# A nanobody against a putative iron-only hydrogenase system regulator

The target was a bacterial putative iron-only hydrogenase system regulator: MNESQIRLLGVLIKQRQNVATQVQELLTRYGCSIKTRLGMHEATDDRCAPHGLIILELTGASEDMLKLESELNALPGVDAKNITFDL

The starting nanobody, numbered sequentially along its chain, was: QVQLQESGGGLVQAGGSLRLSCAASGRTISTYAMGWFRQAPGKEREFVAAINEDGSYTNYADSVKGRFTISRDNAKNTVYLQMNSLKPEDTAVYYCAAHEKPSSTDAKSYWGQGTQVTVSS

Co-folded model of the target and the binder:
């Protein structure tokens, strides 16, 4: 037992120029570190949305959470920001 | 496989500047996204900056935006962190990390041993 924190990662995808595939590959690779995945805003109608948003609740080793955050932030047009709550 | 060695840390007065280097060996880092992290005493390691493989895209933690610049020289197999307008809150051990592209099934991340940065008031 080491859950003294709740960590969320907000992932904003500003341009969807094929980076969406790379984001999905990262989320799959780190799937064991993702407790909950919420919200992926696709084009909500017959027009494309200018950006997408994913909210992740993370779990597991802090090292894997840091790796995921860093890899996402190295993808063009992707901003990943964390929110940490102490319990 | 990839070995990373940070250098350039030291003691500096608040408002000063330092340039950290991260020399890679074992493999070229031209296919790796690179990042800098830091860990202050008694705190968890936190993200500082990231740069993609060819250096065309960079991103920063909010706390360092406008003061720190990540760059890379793939010919020298080296990543840099230029730190300006340093604050005592920037005191930490700084770590370099290398990440394989997301599309690789064998992707690994590698860390350096860290370099100490101490900012005195």
């Amino acid at each position: 037992m080491n859950e003294s924190q709740i960590r969320l990662l907000g992932v904003l995808i500003k341009q969807r120029q094929n980076v969406a595939t790379q984001v999905q590959e990262l989320l799959t690779r780190y799937g064991c570190s993702i407790k909950t995945r919420l919200g992926m805003h696709e084009a909500t109608d017959d027009r494309c949305a200018p950006h997408g948003l994913i909210i992740l609740e993370l779990t597991g080793a802090s090292e894997d959470m840091l790796k995921l955050e860093s890899e996402l932030n190295a993808l063009p047009g992707v901003d990943a920001k964390n929110i940490t709550f102490d319990l | 496989q990839v070995q990373l060695q940070e250098s350039g840390g030291g003691l500096v007065q608040a408002g000063g500047s330092l340039r950290l280097s991260c020399a890679a060996s074992g493999r070229t880092i031209s296919t790796y996204a690179m990042g800098w992290f830091r860990q202050a005493p008694g705190k968890e390691r936190e993200f500082v900056a990231a740069i993609n493989e060819d250096g065309s895209y960079t991103n920063y933690a909010d706390s360092v935006k406008g003061r720190f610049t990540i760059s890379r020289d793939n010919a020298k197999n080296t990543v840099y962190l230029q730190m300006n307008s340093l604050k005592p809150e920037d005191t930490a051990v700084y770590y370099c990390a290398a990440h394989e592209k997301p599309s690789s099934t064998d992707a690994k991340s590698y860390w350096g041993q860290g370099t100490q940065v101490t900012v005195s008031s």

Every structure and binding effect here was computed rather than measured.

## 1. T58→S and S104→R

We begin with two nanobody mutations. T58, in CDR2, had no steady target contact, while S104, in CDR3, made a backbone hydrogen bond with the target's R29. As for T58→S with S104→R, the binder ended up with better predicted binding, and this variant became the template for further mutations.

Neither new residue touched the target steadily. The binder's K65 was no longer near the target's K81, which may have eased repulsion, but the contacts offered no clear explanation.

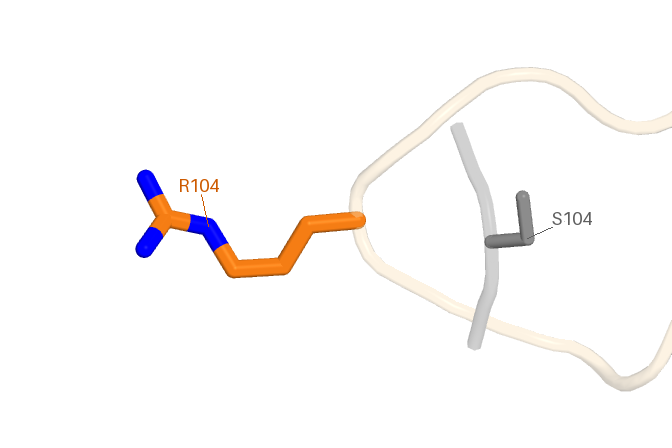
S104→R with the old binder laid onto the new pose, the old side chain gray and the new orange; target residues, blue in these close-ups, are too distant to appear. Dashes in these pictures mark polar contacts in a single prediction; some don't hold up in repeat predictions, and the text doesn't count them.

## 2. A33→D and P102→R

In the template, A33 of CDR1 grazed the target's A74, and P102 of CDR3 rested against its L26. On this prediction, A33→D with P102→R would make binding much weaker.

No reliable pose emerged. Both mutations put charges beside nonpolar target residues, so either could have been responsible.

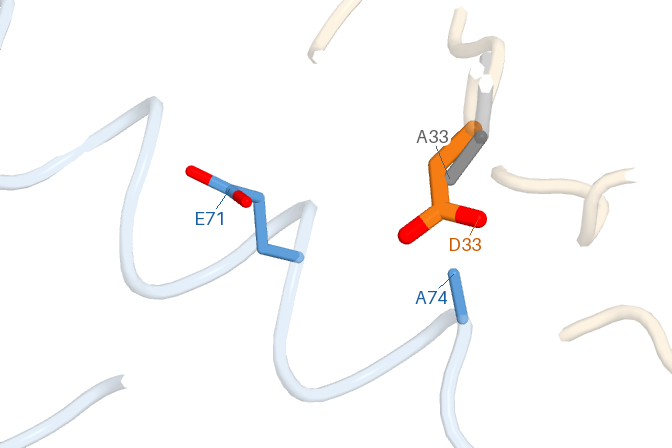
A33→D, overlaid on the template's pose, near target residues E71 and A74.

## 3. G35→H, I51→F and Y57→W

G35 in CDR1 and I51 in CDR2 only brushed the target's S70 and A74, respectively. Y57, in CDR2, lay against target residues A74, L75 and P76 and hydrogen-bonded to the V78 backbone. By the model's reckoning, this variant was a weaker binder than the template.

H35 pressed against S70, and F51 stayed peripheral. W57 covered A74 through G77, bonding to the backbones of N73 and L75 instead of V78. Elsewhere, the binder's E44 lost its hydrogen bond to the target's Q5, and binder H99 and W111 lost packing against S70 and E63. The added bulk may have shifted the fit.

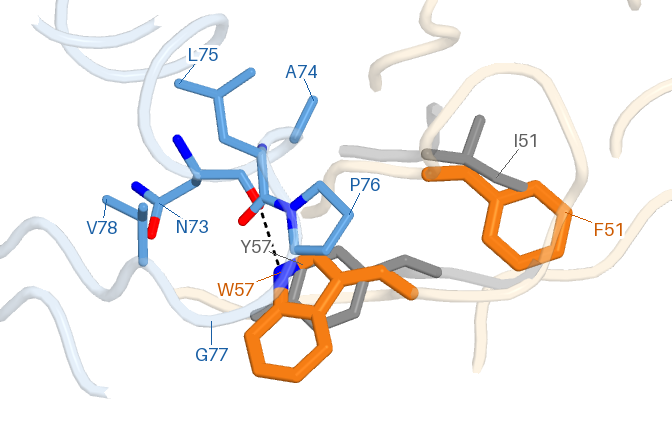
Y57→W and I51→F beside target residues N73 to V78.

## 4. N52→F and A107→W

N52, in CDR2, lightly touched the target's A74 and P76, and A107, in CDR3, just reached its R29. The variant carrying N52→F and A107→W behaved as a severely compromised binder in the prediction.

It could not be placed with confidence. A light contact need not mean spare room, and perhaps one of the rings did not fit.

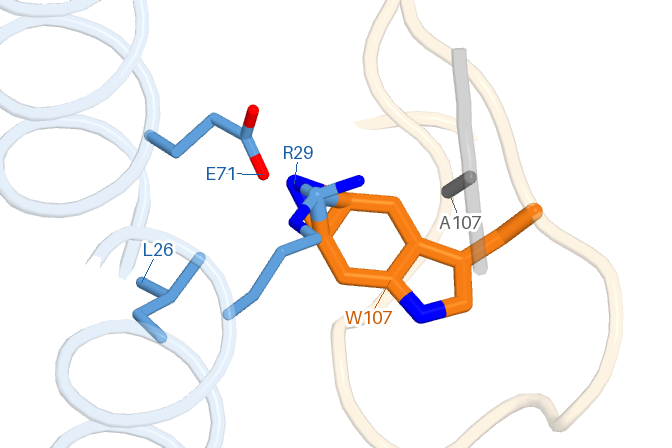
A107→W near target residues L26, R29 and E71.

## 5. Y57→L, P102→N and A107→P

Here the binder's Y57 had been covering the target's A74–P76 stretch, P102 meeting L26, and A107 skimming R29. This variant was predicted to bind far less tightly than the template.

L57 kept L75 and P76 but lost A74 and the V78 hydrogen bond, and N102 had no steady partner. P107 gained packing against target R29, Y30 and K67, with a backbone hydrogen bond to K67, while binder K65 again approached K81. The losses apparently outweighed the new contacts.

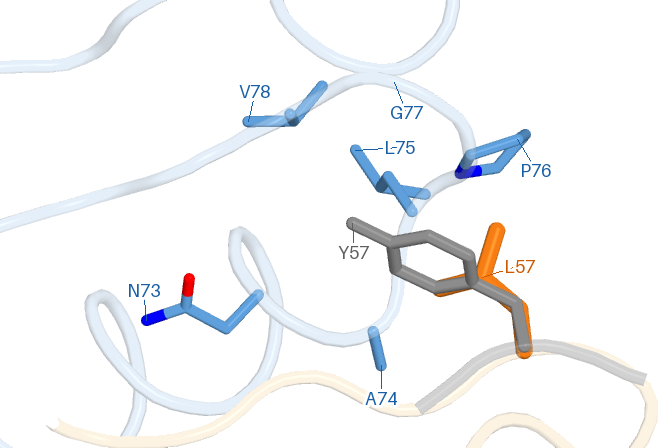
Y57→L beside target residues N73 to V78.

## 6. Y57→K and P102→M

The binder's Y57 had set its ring against the target's L75–P76 loop, and P102 its ring against L26. When Y57→K and P102→M were introduced into the template, predicted binding declined sharply.

The pose became uncertain. Methionine is still nonpolar, but both replacements are flexible, so the loss of rigid packing surfaces was a plausible cause.

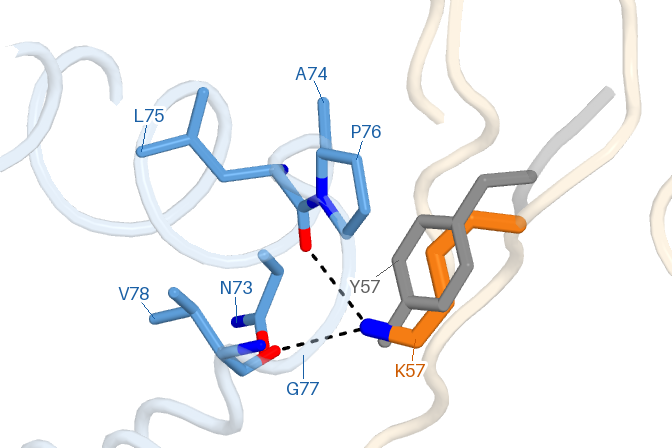
Y57→K beside target residues N73 to V78.

## 7. G35→I and S103→G

The binder's G35 had made slight contact with the target's S70, and S103, in CDR3, with its E25. As for G35→I with S103→G, the binder ended up with poorer computed binding.

I35 leaned on S70, and G103 formed a backbone hydrogen bond with E25. However, binder H99 lost its packing against K67 and S70, and E44 its bond to Q5. As with histidine earlier, a side chain at 35 may have crowded H99 away from S70.

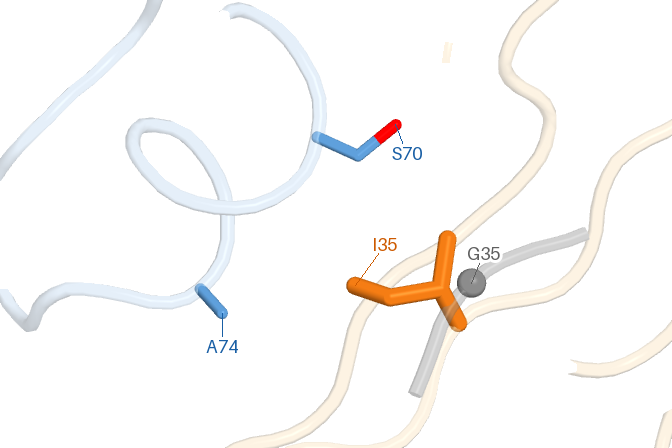
G35→I near target residues S70 and A74.

## 8. E100→D and S109→R

Both positions lie in CDR3, where E100 grazed the target's R29 and E71, and S109 sat against K67. On this prediction, E100→D with S109→R would leave binding about the same, so the template was kept.

D100 brushed K67 and E71, and R109 brought a like charge close to K67. Binder H99 lost K67, while P102 traded L26 for R29. The loop seemed able to absorb these changes by rearranging.

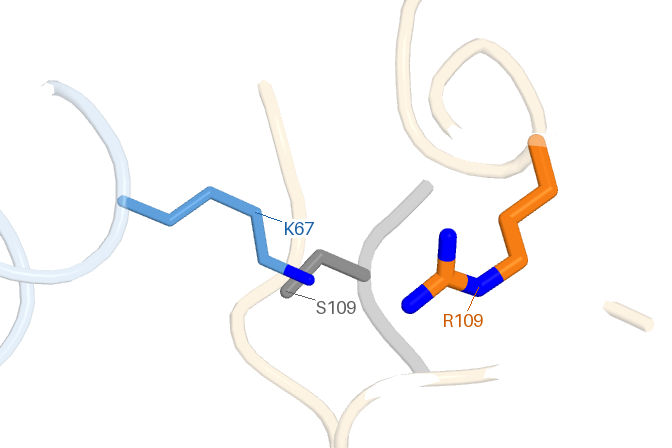
S109→R and the target's K67, with the old binder laid onto the new pose.

## 9. Y57→R, S58→R and P102→V

The binder's Y57 had engaged the target's A74–P76 and V78, S58 had no regular partner, and P102 had contacted L26. By the model's reckoning, this variant was a far weaker binder than the template.

No dependable pose was found. Adjacent arginines may have suited the largely nonpolar target loop poorly, though losing the proline could also have mattered.

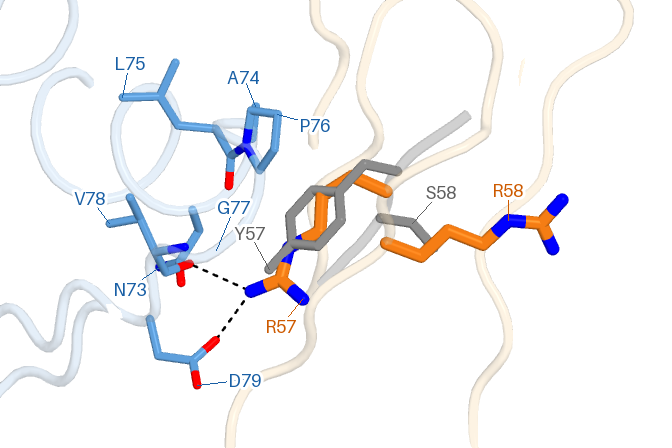
Y57→R and S58→R beside target residues N73 to D79.

## 10. A33→M and N59→S

The binder's A33 had lain at the edge of the target's A74. N59, in CDR2, had packed against N73 and hydrogen-bonded to both N73 and D79. Variant A33→M with N59→S behaved as a badly compromised binder in the calculation.

Its placement was unresolved. Serine may be too short to bridge asparagine's partners, and methionine too large for position 33.

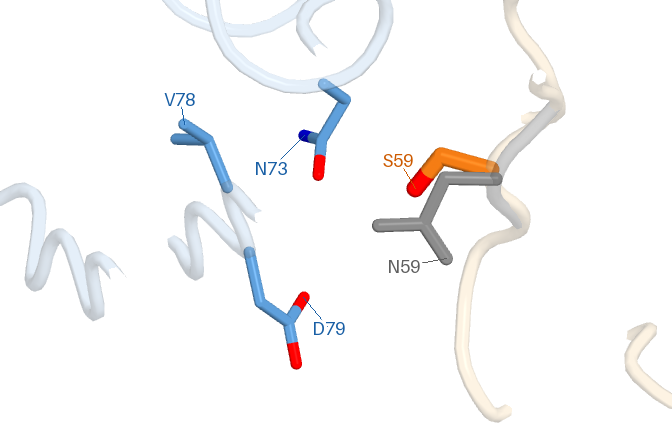
N59→S, overlaid on the template's pose, near target residues N73, V78 and D79.

## 11. Y57→L, K101→V and S103→D

Besides Y57 on the target's L75–P76 loop, this variant changed the binder's K101 and S103, which had brushed target R29 and E25, respectively. It was expected to bind much less tightly than the template.

There was no trustworthy pose. An aspartate near E25 could have added repulsion to the loss of the tyrosine.

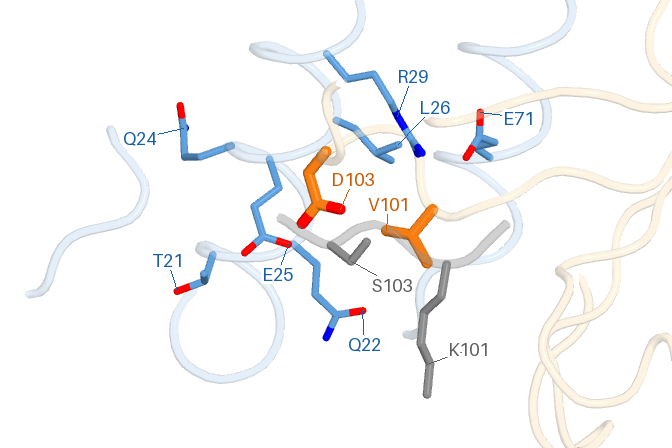
S103→D and K101→V, overlaid on the template's pose, near target residues including E25, L26 and R29.

## 12. Y57→L and S109→Q

The binder's Y57 had bonded to the target's V78 backbone, and S109 had rested on K67. When Y57→L and S109→Q entered the template, modelled binding fell steeply.

The binder found no convincing position. Since 109 had accepted arginine in variant 8, suspicion fell mainly on leucine, which lacks tyrosine's ring and hydroxyl.

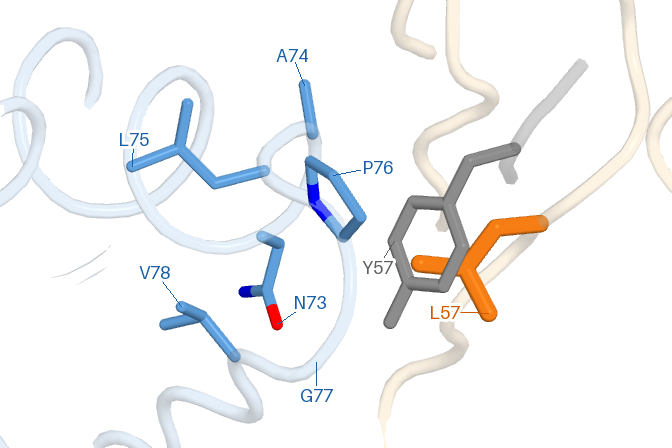
Y57→L beside target residues N73 to V78.

## 13. N59→P, A107→L and S109→R

The binder's N59 had linked the target's N73 and D79, A107 had skimmed R29, and S109 had met K67. As for these three mutations, the binder ended up with far worse predicted binding.

No firm pose resulted. With S109→R tolerated earlier, likelier causes were the bulk at 107 or the proline, which cannot reproduce asparagine's side-chain hydrogen bonds.

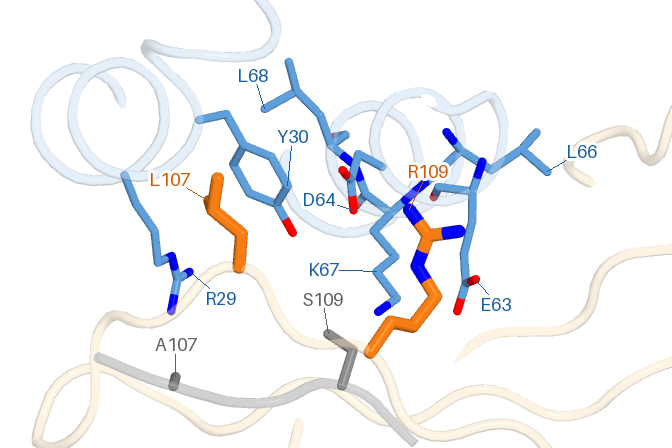
S109→R and A107→L, overlaid on the template's pose, near target residues including R29, Y30 and K67.

## 14. Y57→L, H99→K and E100→R

H99, in CDR3, had lain against the target's K67, S70 and E71, hydrogen-bonding to S70. Binder E100 had grazed R29 and E71, and Y57 had covered A74–P76. On this prediction, the three mutations would make binding far weaker.

The complex was poorly defined. New positive charges near target K67 and R29 may have compounded the tyrosine's removal.

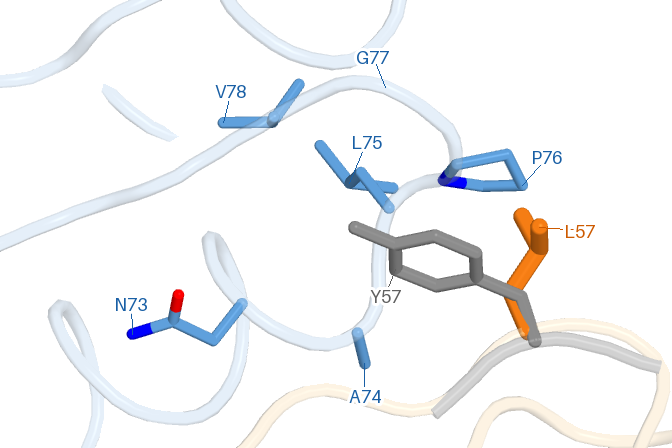
Y57→L, overlaid on the template's pose, beside target residues N73 to V78.

## 15. G35→R, Y57→R and N59→S

The binder's G35 had just reached the target's S70, while Y57 and N59 had hydrogen-bonded to V78 and to N73 and D79, respectively. By the model's reckoning, this variant bound much more weakly than the template.

It had no credible pose. Altering both CDR2 contacts while crowding position 35 offered several possible causes.

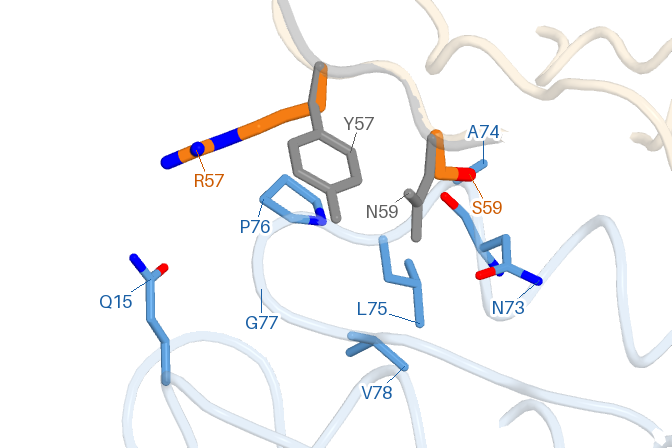
Y57→R and N59→S, overlaid on the template's pose, near target residues Q15 and N73 to V78.

## 16. G35→L and Y57→L

The binder's G35 had sat lightly by the target's S70, and Y57 against A74–P76. The double-leucine variant behaved as a heavily compromised binder in the model.

No pose could be trusted. Hydrophobicity alone seemed insufficient, with leucine perhaps too large at 35 and the wrong shape at 57.

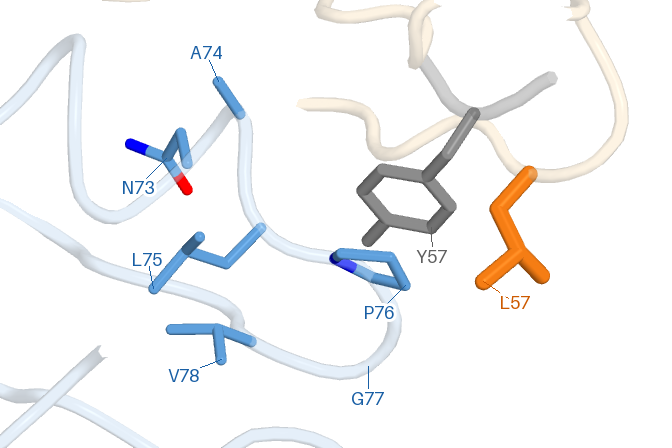
Y57→L beside target residues N73 to V78.

## 17. G35→N, P102→N and S109→N

The binder's G35 had brushed the target's S70, while P102 and S109 had packed against L26 and K67. With asparagine at all three, the variant was computed to bind far less tightly than the template.

Its orientation remained uncertain. Asparagine at 102 could have loosened CDR3, and even this modest side chain may have crowded position 35.

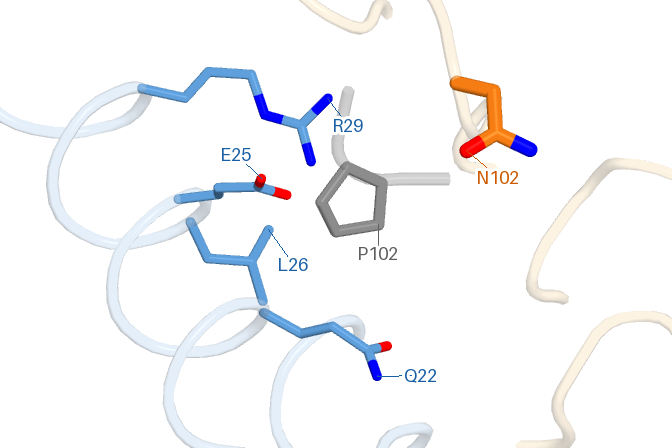
P102→N, overlaid on the template's pose, near target residues Q22, E25, L26 and R29.

## 18. Y57→R and S109→A

The binder's Y57 had held the target's L75–P76 loop, and S109 had touched K67. When Y57→R and S109→A were introduced, predicted binding dropped substantially.

No reliable arrangement appeared. Serine to alanine is a small change, so replacing the aromatic ring with a flexible charge was the likelier cause.

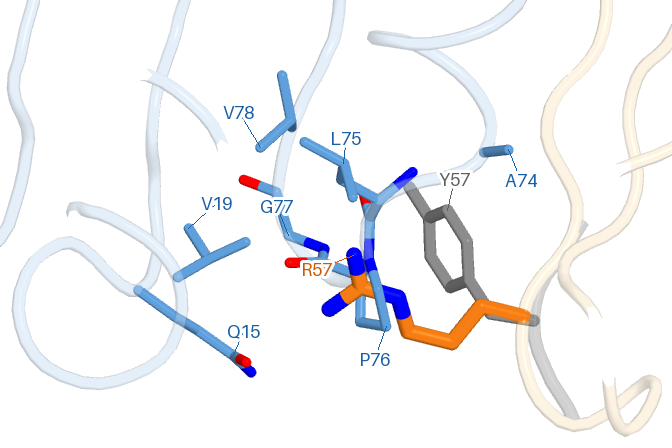
Y57→R, overlaid on the template's pose, near target residues Q15, V19 and A74 to V78.

## 19. A33→S, H99→F and T105→P

The binder's A33 had grazed the target's A74, and H99 had contacted K67, S70 and E71, with a hydrogen bond to S70. T105, in CDR3, had no steady partner. As for these mutations, the binder ended up with better predicted binding, and the variant became the template.

F99 kept the same packing partners without the hydrogen bond. S33 brushed E71 and A74, P105 made no steady contact, and binder K65 returned to the vicinity of target K81. Phenylalanine may have packed more favorably, or proline stiffened CDR3, but their contributions could not be separated.

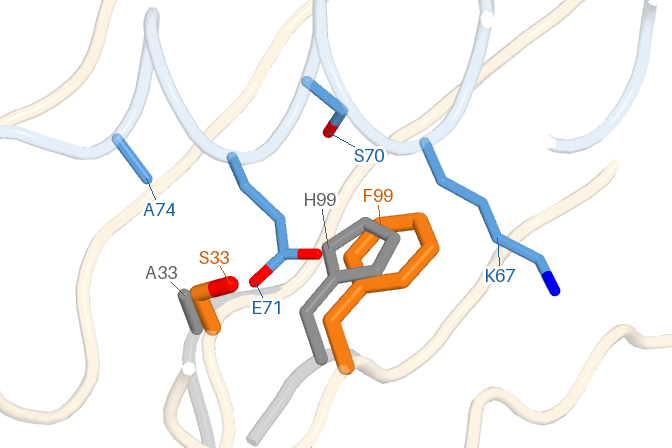
H99→F and A33→S near target residues K67, S70, E71 and A74.

## What the predictions favored

Variant 19 was the best overall, carrying A33→S, T58→S, H99→F, S104→R and T105→P. It was predicted to bind far better than the starting nanobody, although its modelled interface was only moderately confident.

Its sequence was: QVQLQESGGGLVQAGGSLRLSCAASGRTISTYSMGWFRQAPGKEREFVAAINEDGSYSNYADSVKGRFTISRDNAKNTVYLQMNSLKPEDTAVYYCAAFEKPSRPDAKSYWGQGTQVTVSS

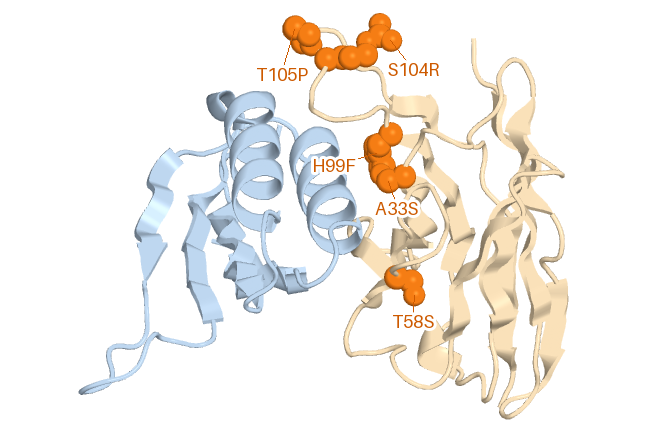
The final complex, with the target pale blue, the binder pale orange and side chains differing from the start as orange spheres.

The predictions favored a binder that covered the target's helical face from E63 to A74. Framework residues F37, R45, F47 and W111 did this alongside A50 and an aromatic ring at 99, with binder E44 and D62 forming salt bridges to target R7 and K81.

They also favored tyrosine at binder position 57, for packing on A74–G77 and bonding to the V78 backbone; asparagine at 59, for hydrogen bonds to N73, V78 and D79; and proline at 102, against L26. Every variant replacing any of these fared worse, though always with other mutations present.

With that same caveat, the predictions argued against any side chain at binder position 35, bulk or charge at 33, and larger residues at 107. They favored keeping those positions small and preserving the existing fit, since extra contacts there did not reliably bring stronger predicted binding.